The site on the UPF0250 protein GCM10007876_29280, from Oceanospirillaceae, posed a mixed chemical problem. Its helices and strands presented leucines and prolines among acidic and basic side chains, so a binder had to cover nonpolar surface while compensating polar groups for the water they lost. All structures and outcomes described here were predicted by computer, and none came from an experiment.

The target sequence, possibly one domain of the protein: MQNQEPPKIEFPCPGYPIKVLGENAHDFQDFVIETLRGLMPEDDIDLLGMRSAPSRNGRFLSITVKIVAQSEGHLSTIHETFMSSSRVRMVL

The starting antibody Fv: VH: QVQLQQSGAELVRPGTSVKISCKASGYSFTAHNMGWVKQRPGHGLEWIGDIDPLLQTTNYNEKFKGKATLTADTSSSTAYMQLSSLTSEDSAVYFCATTYKQRIYWGQGTTLTVSS VL: DIQMTQSSSSFSVSLGDRTTITCKASEDIISQLAWFQQKPGNAPRLLISGASNLQTGVPSRFSGSGSGKDYTLSITSLQTEDVATYYCQQSFMETPTFGGGTKLEIK

Backbone model:
């Protein structure tokens, strides 16, 4: 930490929170889980700590989950993979 | 081996405060949220809130805002819950819990008795 | 908050029998439901997540089912070690809430 900026995330970063906002459908959580399984080992996904919440008007579903992020490139790949689906509105 | 070790039983007077600790071992403390649950006889289980030790952010059950304060000390891998303005309704067993590798791990519970 | 109702607070069953415990949510929780077992003096033990996903190490005589607002825990061939209190919990909303619990006793 040589800069005056806030500390940067060091990788691998366990406990990295990912939020996926998208289609409010019964299988959307399963879609998020399967997408993550294609991008990392299952033990790197905190499935039991995963939370879902509908948007205020119920049009969207927000999925929040902690993962082990391996690098900035890994995070970019996760983001791009989710955003390639029309079911996903936003990834944070 | 994941373990959550809570502080011992407390007997306190109404109107005071208490701080219950939960020391974590066997996993990366900052990688997992720590949750807290209240259990009173006849009232079942109530989720109080959780804390993300990495970001130091909290999420509270609205019912416990102003009653419970959750903190985490990353240097000692210990989570804390402070309960304020104690009344007899706060007499309960309190559990800490975390998720790790597809399992939930619980502390042994801390019994709080608020008695005049 | 989403209210979780377990209609029976307790009941007695015979060894070897099949029993069911029900849990009703005040809103659709999209199968974001867990079942916990708790014996006196112990912390709760997760049995079922996602309404029907049996946790590793939990005997196969336990199963979960349901959708929408209505969920069921089933125990076939009841054993003495199954005497406990059972809680459902929803985790769909940011504030997880529990049912009131159902205590199983042996006749």

Binder residues carry H: or L: for the heavy or light chain, target residues have no prefix, and numbering is sequential along each chain.

In the starting model, H:D52 formed a salt bridge with K66, which also hydrogen-bonded to H:N33. From CDR-H3, H:T99 bonded to D46, and H:Q102 to the backbone of E42 and I45. The light chain laid L:I30 against H26, L:Q32 against Q29, L:L46 against L48, and L:F92 across S52 and L61. Each design was built on the best one so far, called the parent.

## Design 1: H:52 and L:49

The changes D to E at position H:52 and S to G at position L:49 were computed to be strongly unfavorable. The aspartate had paired with K66, while the framework serine had only grazed L48. No reliable pose emerged, so the new contacts were unknown. An extra methylene may have misplaced the carboxylate, though the glycine could also have contributed.

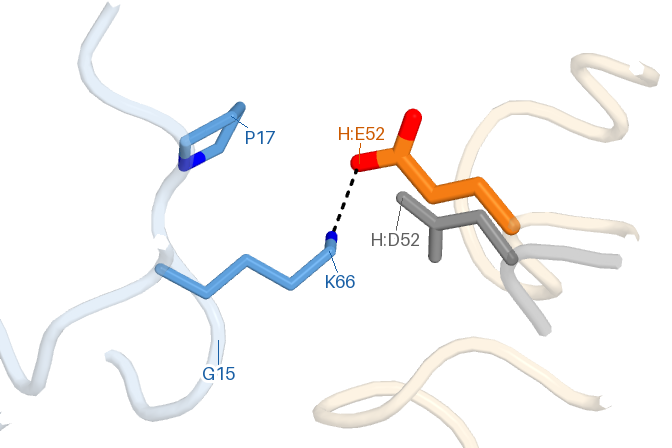
D to E at position H:52, with the old side chain gray, the new one orange, and target residues G15, P17 and K66 blue. These views use one predicted model apiece and draw its polar contacts as dashes; the text counts only contacts that most of the models share.

## Design 2: H:54, H:104 and L:91

Predicted affinity held about level with L to R at position H:54, I to K at position H:104 and S to G at position L:91. The arginine brushed G15, as the leucine had, and also Y16. The lysine kept a marginal contact with L48, and the glycine came just within reach of M50. Neither new charge found a salt-bridge partner, and the parent was retained.

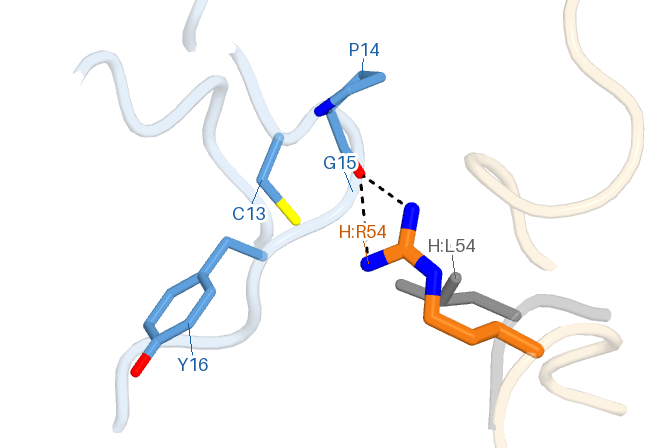
L to R at position H:54, with target residues C13, P14, G15 and Y16.

## Design 3: H:101

A single change, K to N at position H:101, came out behind in the prediction. The lysine had lightly touched D43, whereas the asparagine held no lasting contact. Next door, H:Q102 lost its bond to the E42 backbone, although H:L55 gained packing on P17. The lysine's charge or reach probably helped seat CDR-H3 against this acidic stretch.

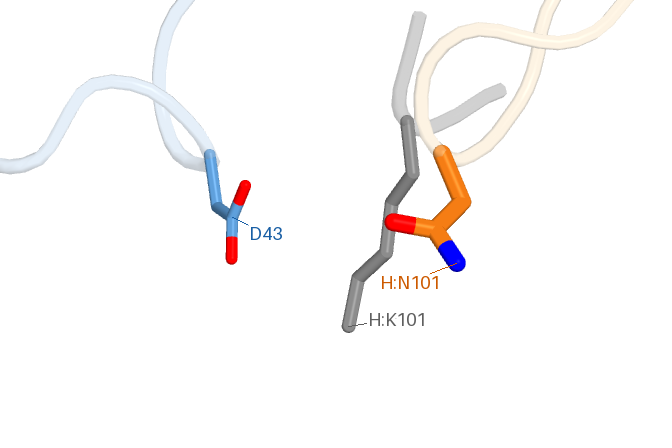
K to N at position H:101, with target residue D43.

## Design 4: L:28 and L:55

With D to N at position L:28 and Q to F at position L:55, predicted affinity decreased. The aspartate's glancing contact with H26 disappeared, and neither residue at L:55 engaged the target. So small a difference in contacts did not explain the loss.

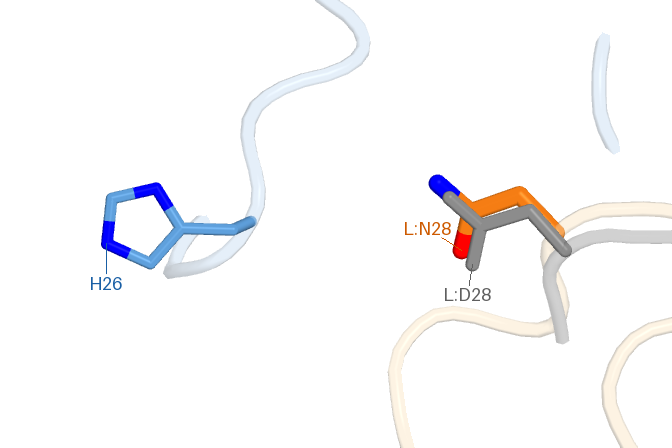
D to N at position L:28, with target residue H26.

## Design 5: L:92

Changing F to R at position L:92 was computed to be roughly neutral, and the parent stood. The ring had rested on S52 and L61; the arginine instead used its backbone to hydrogen-bond with S52. That bond may have offset the lost packing, and an aromatic ring appeared dispensable in this setting.

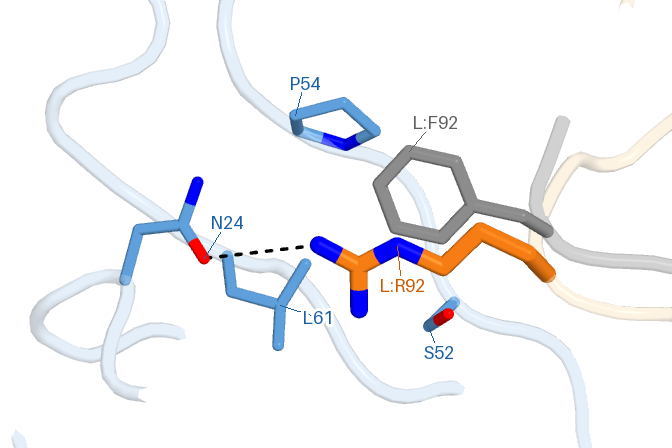
F to R at position L:92, with target residues N24, S52, P54 and L61.

## Design 6: L:28 and L:49

The pair D to E at position L:28 and S to A at position L:49 came out about even in the prediction and was not kept. Alanine skimmed L48 just as serine had. Glutamate gave up the faint H26 contact, suggesting that its loss alone had not caused the decline in design 4.

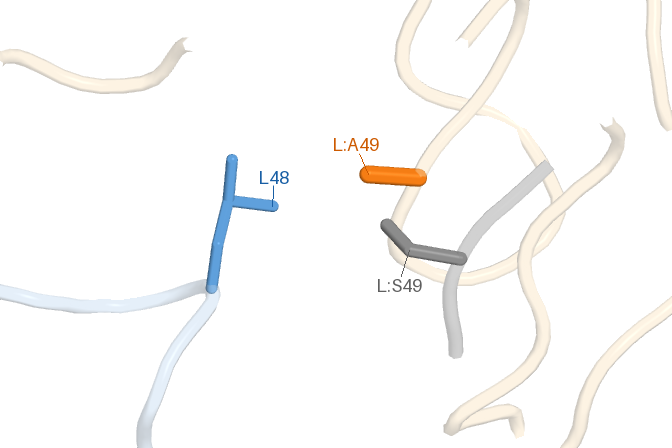
S to A at position L:49, with target residue L48.

## Design 7: L:91 and L:96

Predicted affinity increased with S to T at position L:91 and P to L at position L:96, and this design became the parent. Neither original CDR-L3 residue had made steady contact. Now the threonine grazed M50 and R51, the leucine lay against R51, and the unchanged L:E94 joined it there. Arginine has a long aliphatic stem that a leucine can cover, which may explain the gain, although neither change was tested alone.

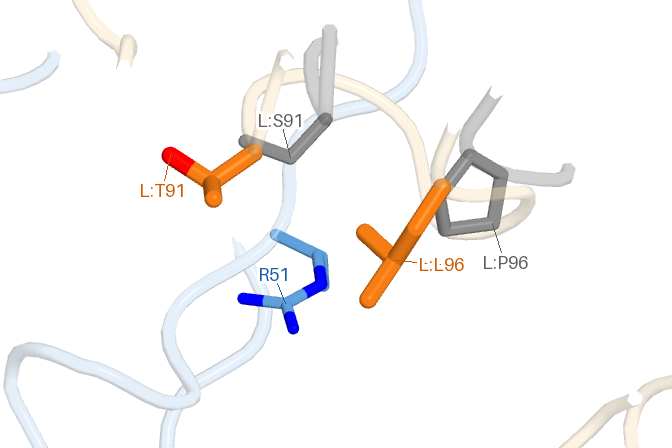
S to T at position L:91 and P to L at position L:96, with target residue R51.

## Design 8: L:91 and L:92

Together, T to Q at position L:91 and F to H at position L:92 were computed to be unfavorable. Glutamine still brushed M50 but no longer R51. Histidine kept a backbone bond to S52, which the phenylalanine also made in this parent, but lost the packing on S52 and L61. New links from H:T30 to K66 and H:D50 to R51 did not compensate. Since arginine had been tolerated at L:92, lost ring packing seemed at most a partial explanation.

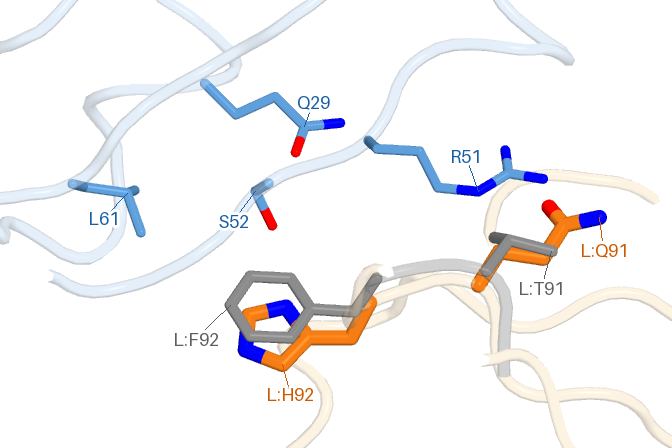
F to H at position L:92 and T to Q at position L:91, with target residues Q29, R51, S52 and L61.

## Design 9: H:99, L:30 and L:93

This design combined T to S at position H:99, I to L at position L:30 and M to S at position L:93, and came out ahead in the prediction. All three were carried forward. H:S99 preserved both the D46 bond and the L48 packing, so threonine's methyl seemed unnecessary. Leucine, branching farther out than isoleucine, covered Q29 as well as H26. L:S93 exchanged methionine's packing on P54 for light contact with R51 and S52, and L:F92 drew away from L61. The added Q29 contact may have helped, but the credit could not be divided.

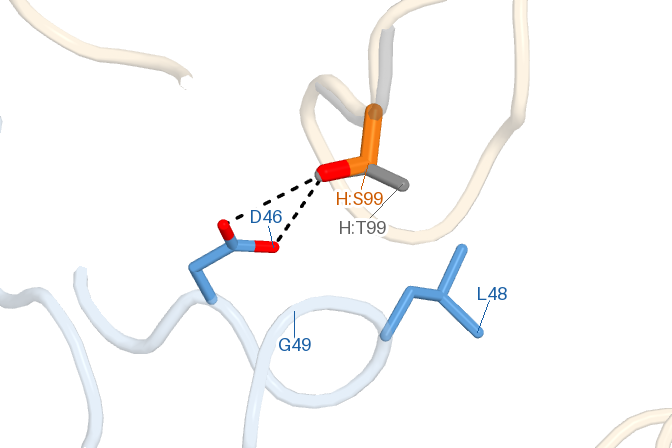
T to S at position H:99, with target residues D46, L48 and G49.

## Design 10: H:103, L:91 and L:94

The prediction hardly moved with R to G at position H:103, T to Y at position L:91 and E to T at position L:94, so the parent remained. Glycine grazed L48 as arginine had, and threonine took over glutamate's packing on R51, implying that neither charge was essential. The tyrosine left M50 and R51 for L48, where H:I104 gained packing and L:L46 lost it. Even with a new bond from L:Q32 to the M50 backbone, this looked like an even trade.

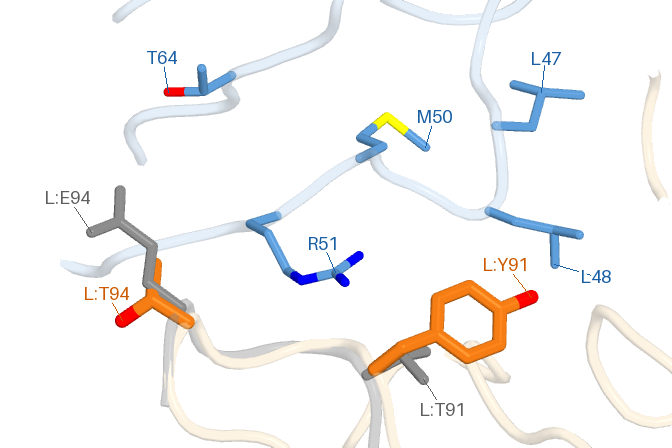
T to Y at position L:91 and E to T at position L:94, with target residues including L48, M50 and R51.

## Design 11: H:56

On its own, Q to G at position H:56 left predicted affinity essentially unchanged and was not adopted. Neither residue held the target. A hydrogen bond appeared between H:H32 and D46, without evident net benefit.

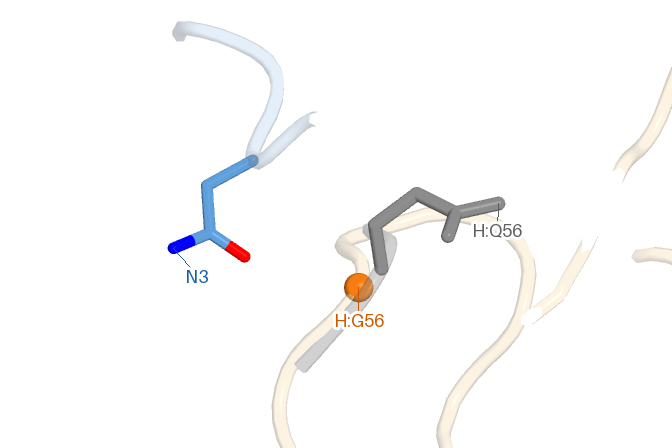
Q to G at position H:56, with target residue N3.

## Design 12: H:55 and H:103

Predicted affinity decreased sharply with L to G at position H:55 and R to P at position H:103. The old residues had only skimmed P17 and L48, respectively, and the variant could not be placed with confidence. Glycine had been tolerated at H:103, so the missing arginine was an unlikely cause. Proline may have distorted CDR-H3, or the new glycine may have loosened CDR-H2.

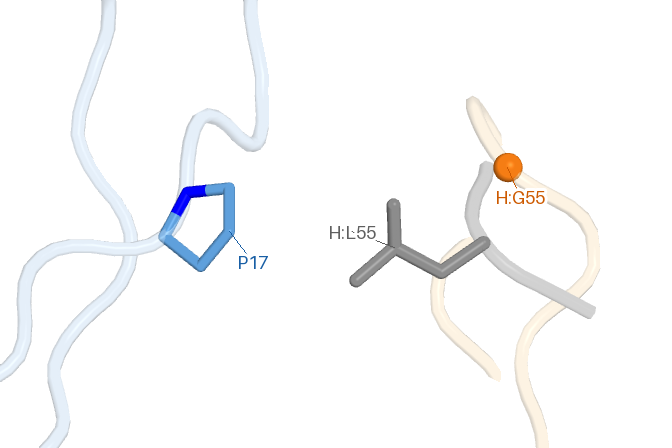
L to G at position H:55, with target residue P17.

## Design 13: H:33 and L:30

The design carrying N to S at position H:33 and L to F at position L:30 came out far behind in the prediction. In the parent, the asparagine had only marginal contact with K66, while the leucine sat against H26 and Q29. The variant gave no trustworthy pose. A rigid ring might have fitted poorly in the leucine's place, but an effect of the serine could not be excluded.

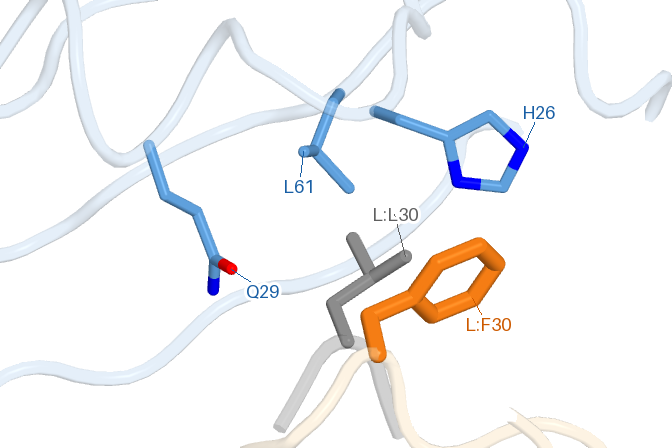
L to F at position L:30, overlaid on the parent's pose, with target residues H26, Q29 and L61.

## Design 14: L:30 and L:92

Combining L to E at position L:30 with F to W at position L:92 was computed to be highly unfavorable. Glutamate lost Q29 and scarcely reached H26. Tryptophan kept the backbone bond and packing at S52, but leaned on L61 where the parent's phenylalanine had met Q29 and P54. Both positions thus let go of Q29, and replacing a packed leucine with a strongly hydrated carboxylate was plausibly costly.

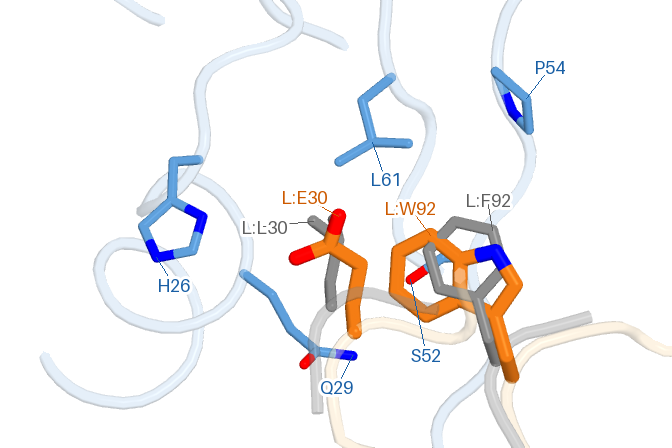
F to W at position L:92 and L to E at position L:30, with target residues H26, Q29, S52, P54 and L61.

## Design 15: H:32

The lone change H to S at position H:32 was computed to be favorable and gave the new parent. Histidine had merely brushed D46, whereas serine hydrogen-bonded to it. H:T30 gained a bond to the P14 backbone and H:L54 settled against C13, while H:A31 lost its packing on P14. A hydroxyl suits a carboxylate, and the smaller side chain probably let the neighboring loops reseat. That fit may have mattered, since a histidine bond to D46 had brought no net gain in design 11.

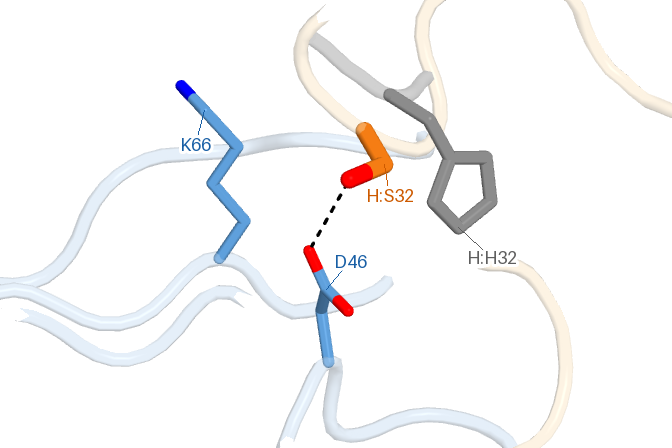
H to S at position H:32, with target residues D46 and K66.

## Design 16: H:32, H:101 and L:30

With S to F at position H:32, K to R at position H:101 and L to F at position L:30, predicted affinity decreased steeply. H:F32 pressed against D46 without offering a hydrogen-bond donor. The recent H:T30 and H:L54 contacts vanished, while H:A31 returned to P14 and H:N33 bonded to K66. L:F30 rested on H26, where the parent's leucine had covered Q29. The arginine retained lysine's packing on D43 and added a salt bridge, so the phenylalanines seemed the likelier liabilities.

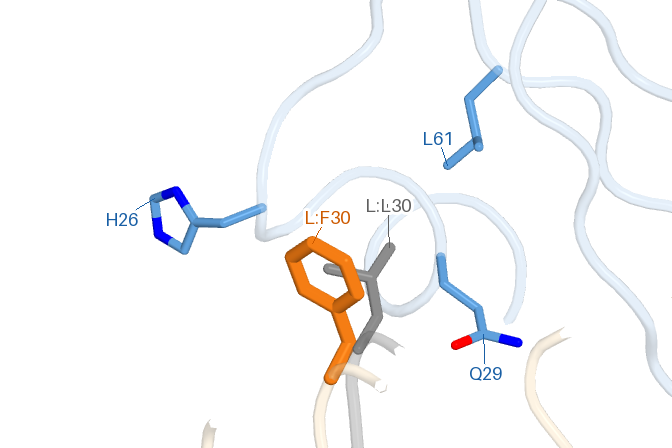
L to F at position L:30, with target residues H26, Q29 and L61.

## What the target favored

Design 15 was the best overall and came out far ahead of the start in the prediction, with a confidently modelled interface. It carried H:S32, H:S99, L:L30, L:T91, L:S93 and L:L96.

Its sequence: VH: QVQLQQSGAELVRPGTSVKISCKASGYSFTASNMGWVKQRPGHGLEWIGDIDPLLQTTNYNEKFKGKATLTADTSSSTAYMQLSSLTSEDSAVYFCATSYKQRIYWGQGTTLTVSS VL: DIQMTQSSSSFSVSLGDRTTITCKASEDILSQLAWFQQKPGNAPRLLISGASNLQTGVPSRFSGSGSGKDYTLSITSLQTEDVATYYCQQTFSETLTFGGGTKLEIK

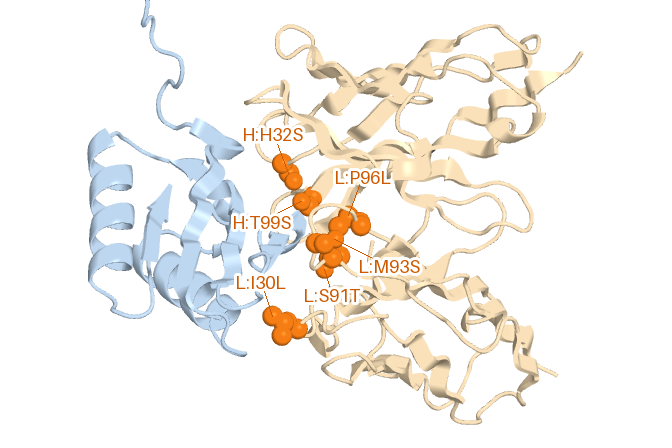
The final complex, with the target pale blue, the binder pale orange, and side chains that differ from the start as orange spheres.

On the heavy chain, the predictions favored closely fitted polar groups: small hydroxyls at H:32 and H:99 for D46, aspartate at H:52 for K66, lysine at H:101 beside D43, and glutamine at H:102 for the backbone of E42 and I45. Alongside these, H:S28 and H:T30 held P14, and leucines at H:54 and H:55 covered C13 and P17.

On the light chain, they favored moderate nonpolar bulk, with leucines at L:30, L:46 and L:96 against Q29, L48 and R51. L:Q32 hydrogen-bonded to Q29, while L:F92 paired its backbone with that of S52 and spread over P54 and L61.

The predictions argued against asparagine at H:101. With less certainty, because the changes came in combinations, they also disfavored an aromatic or acidic residue at L:30, phenylalanine at H:32, a longer acid at H:52, and glycine at H:55 together with proline at H:103.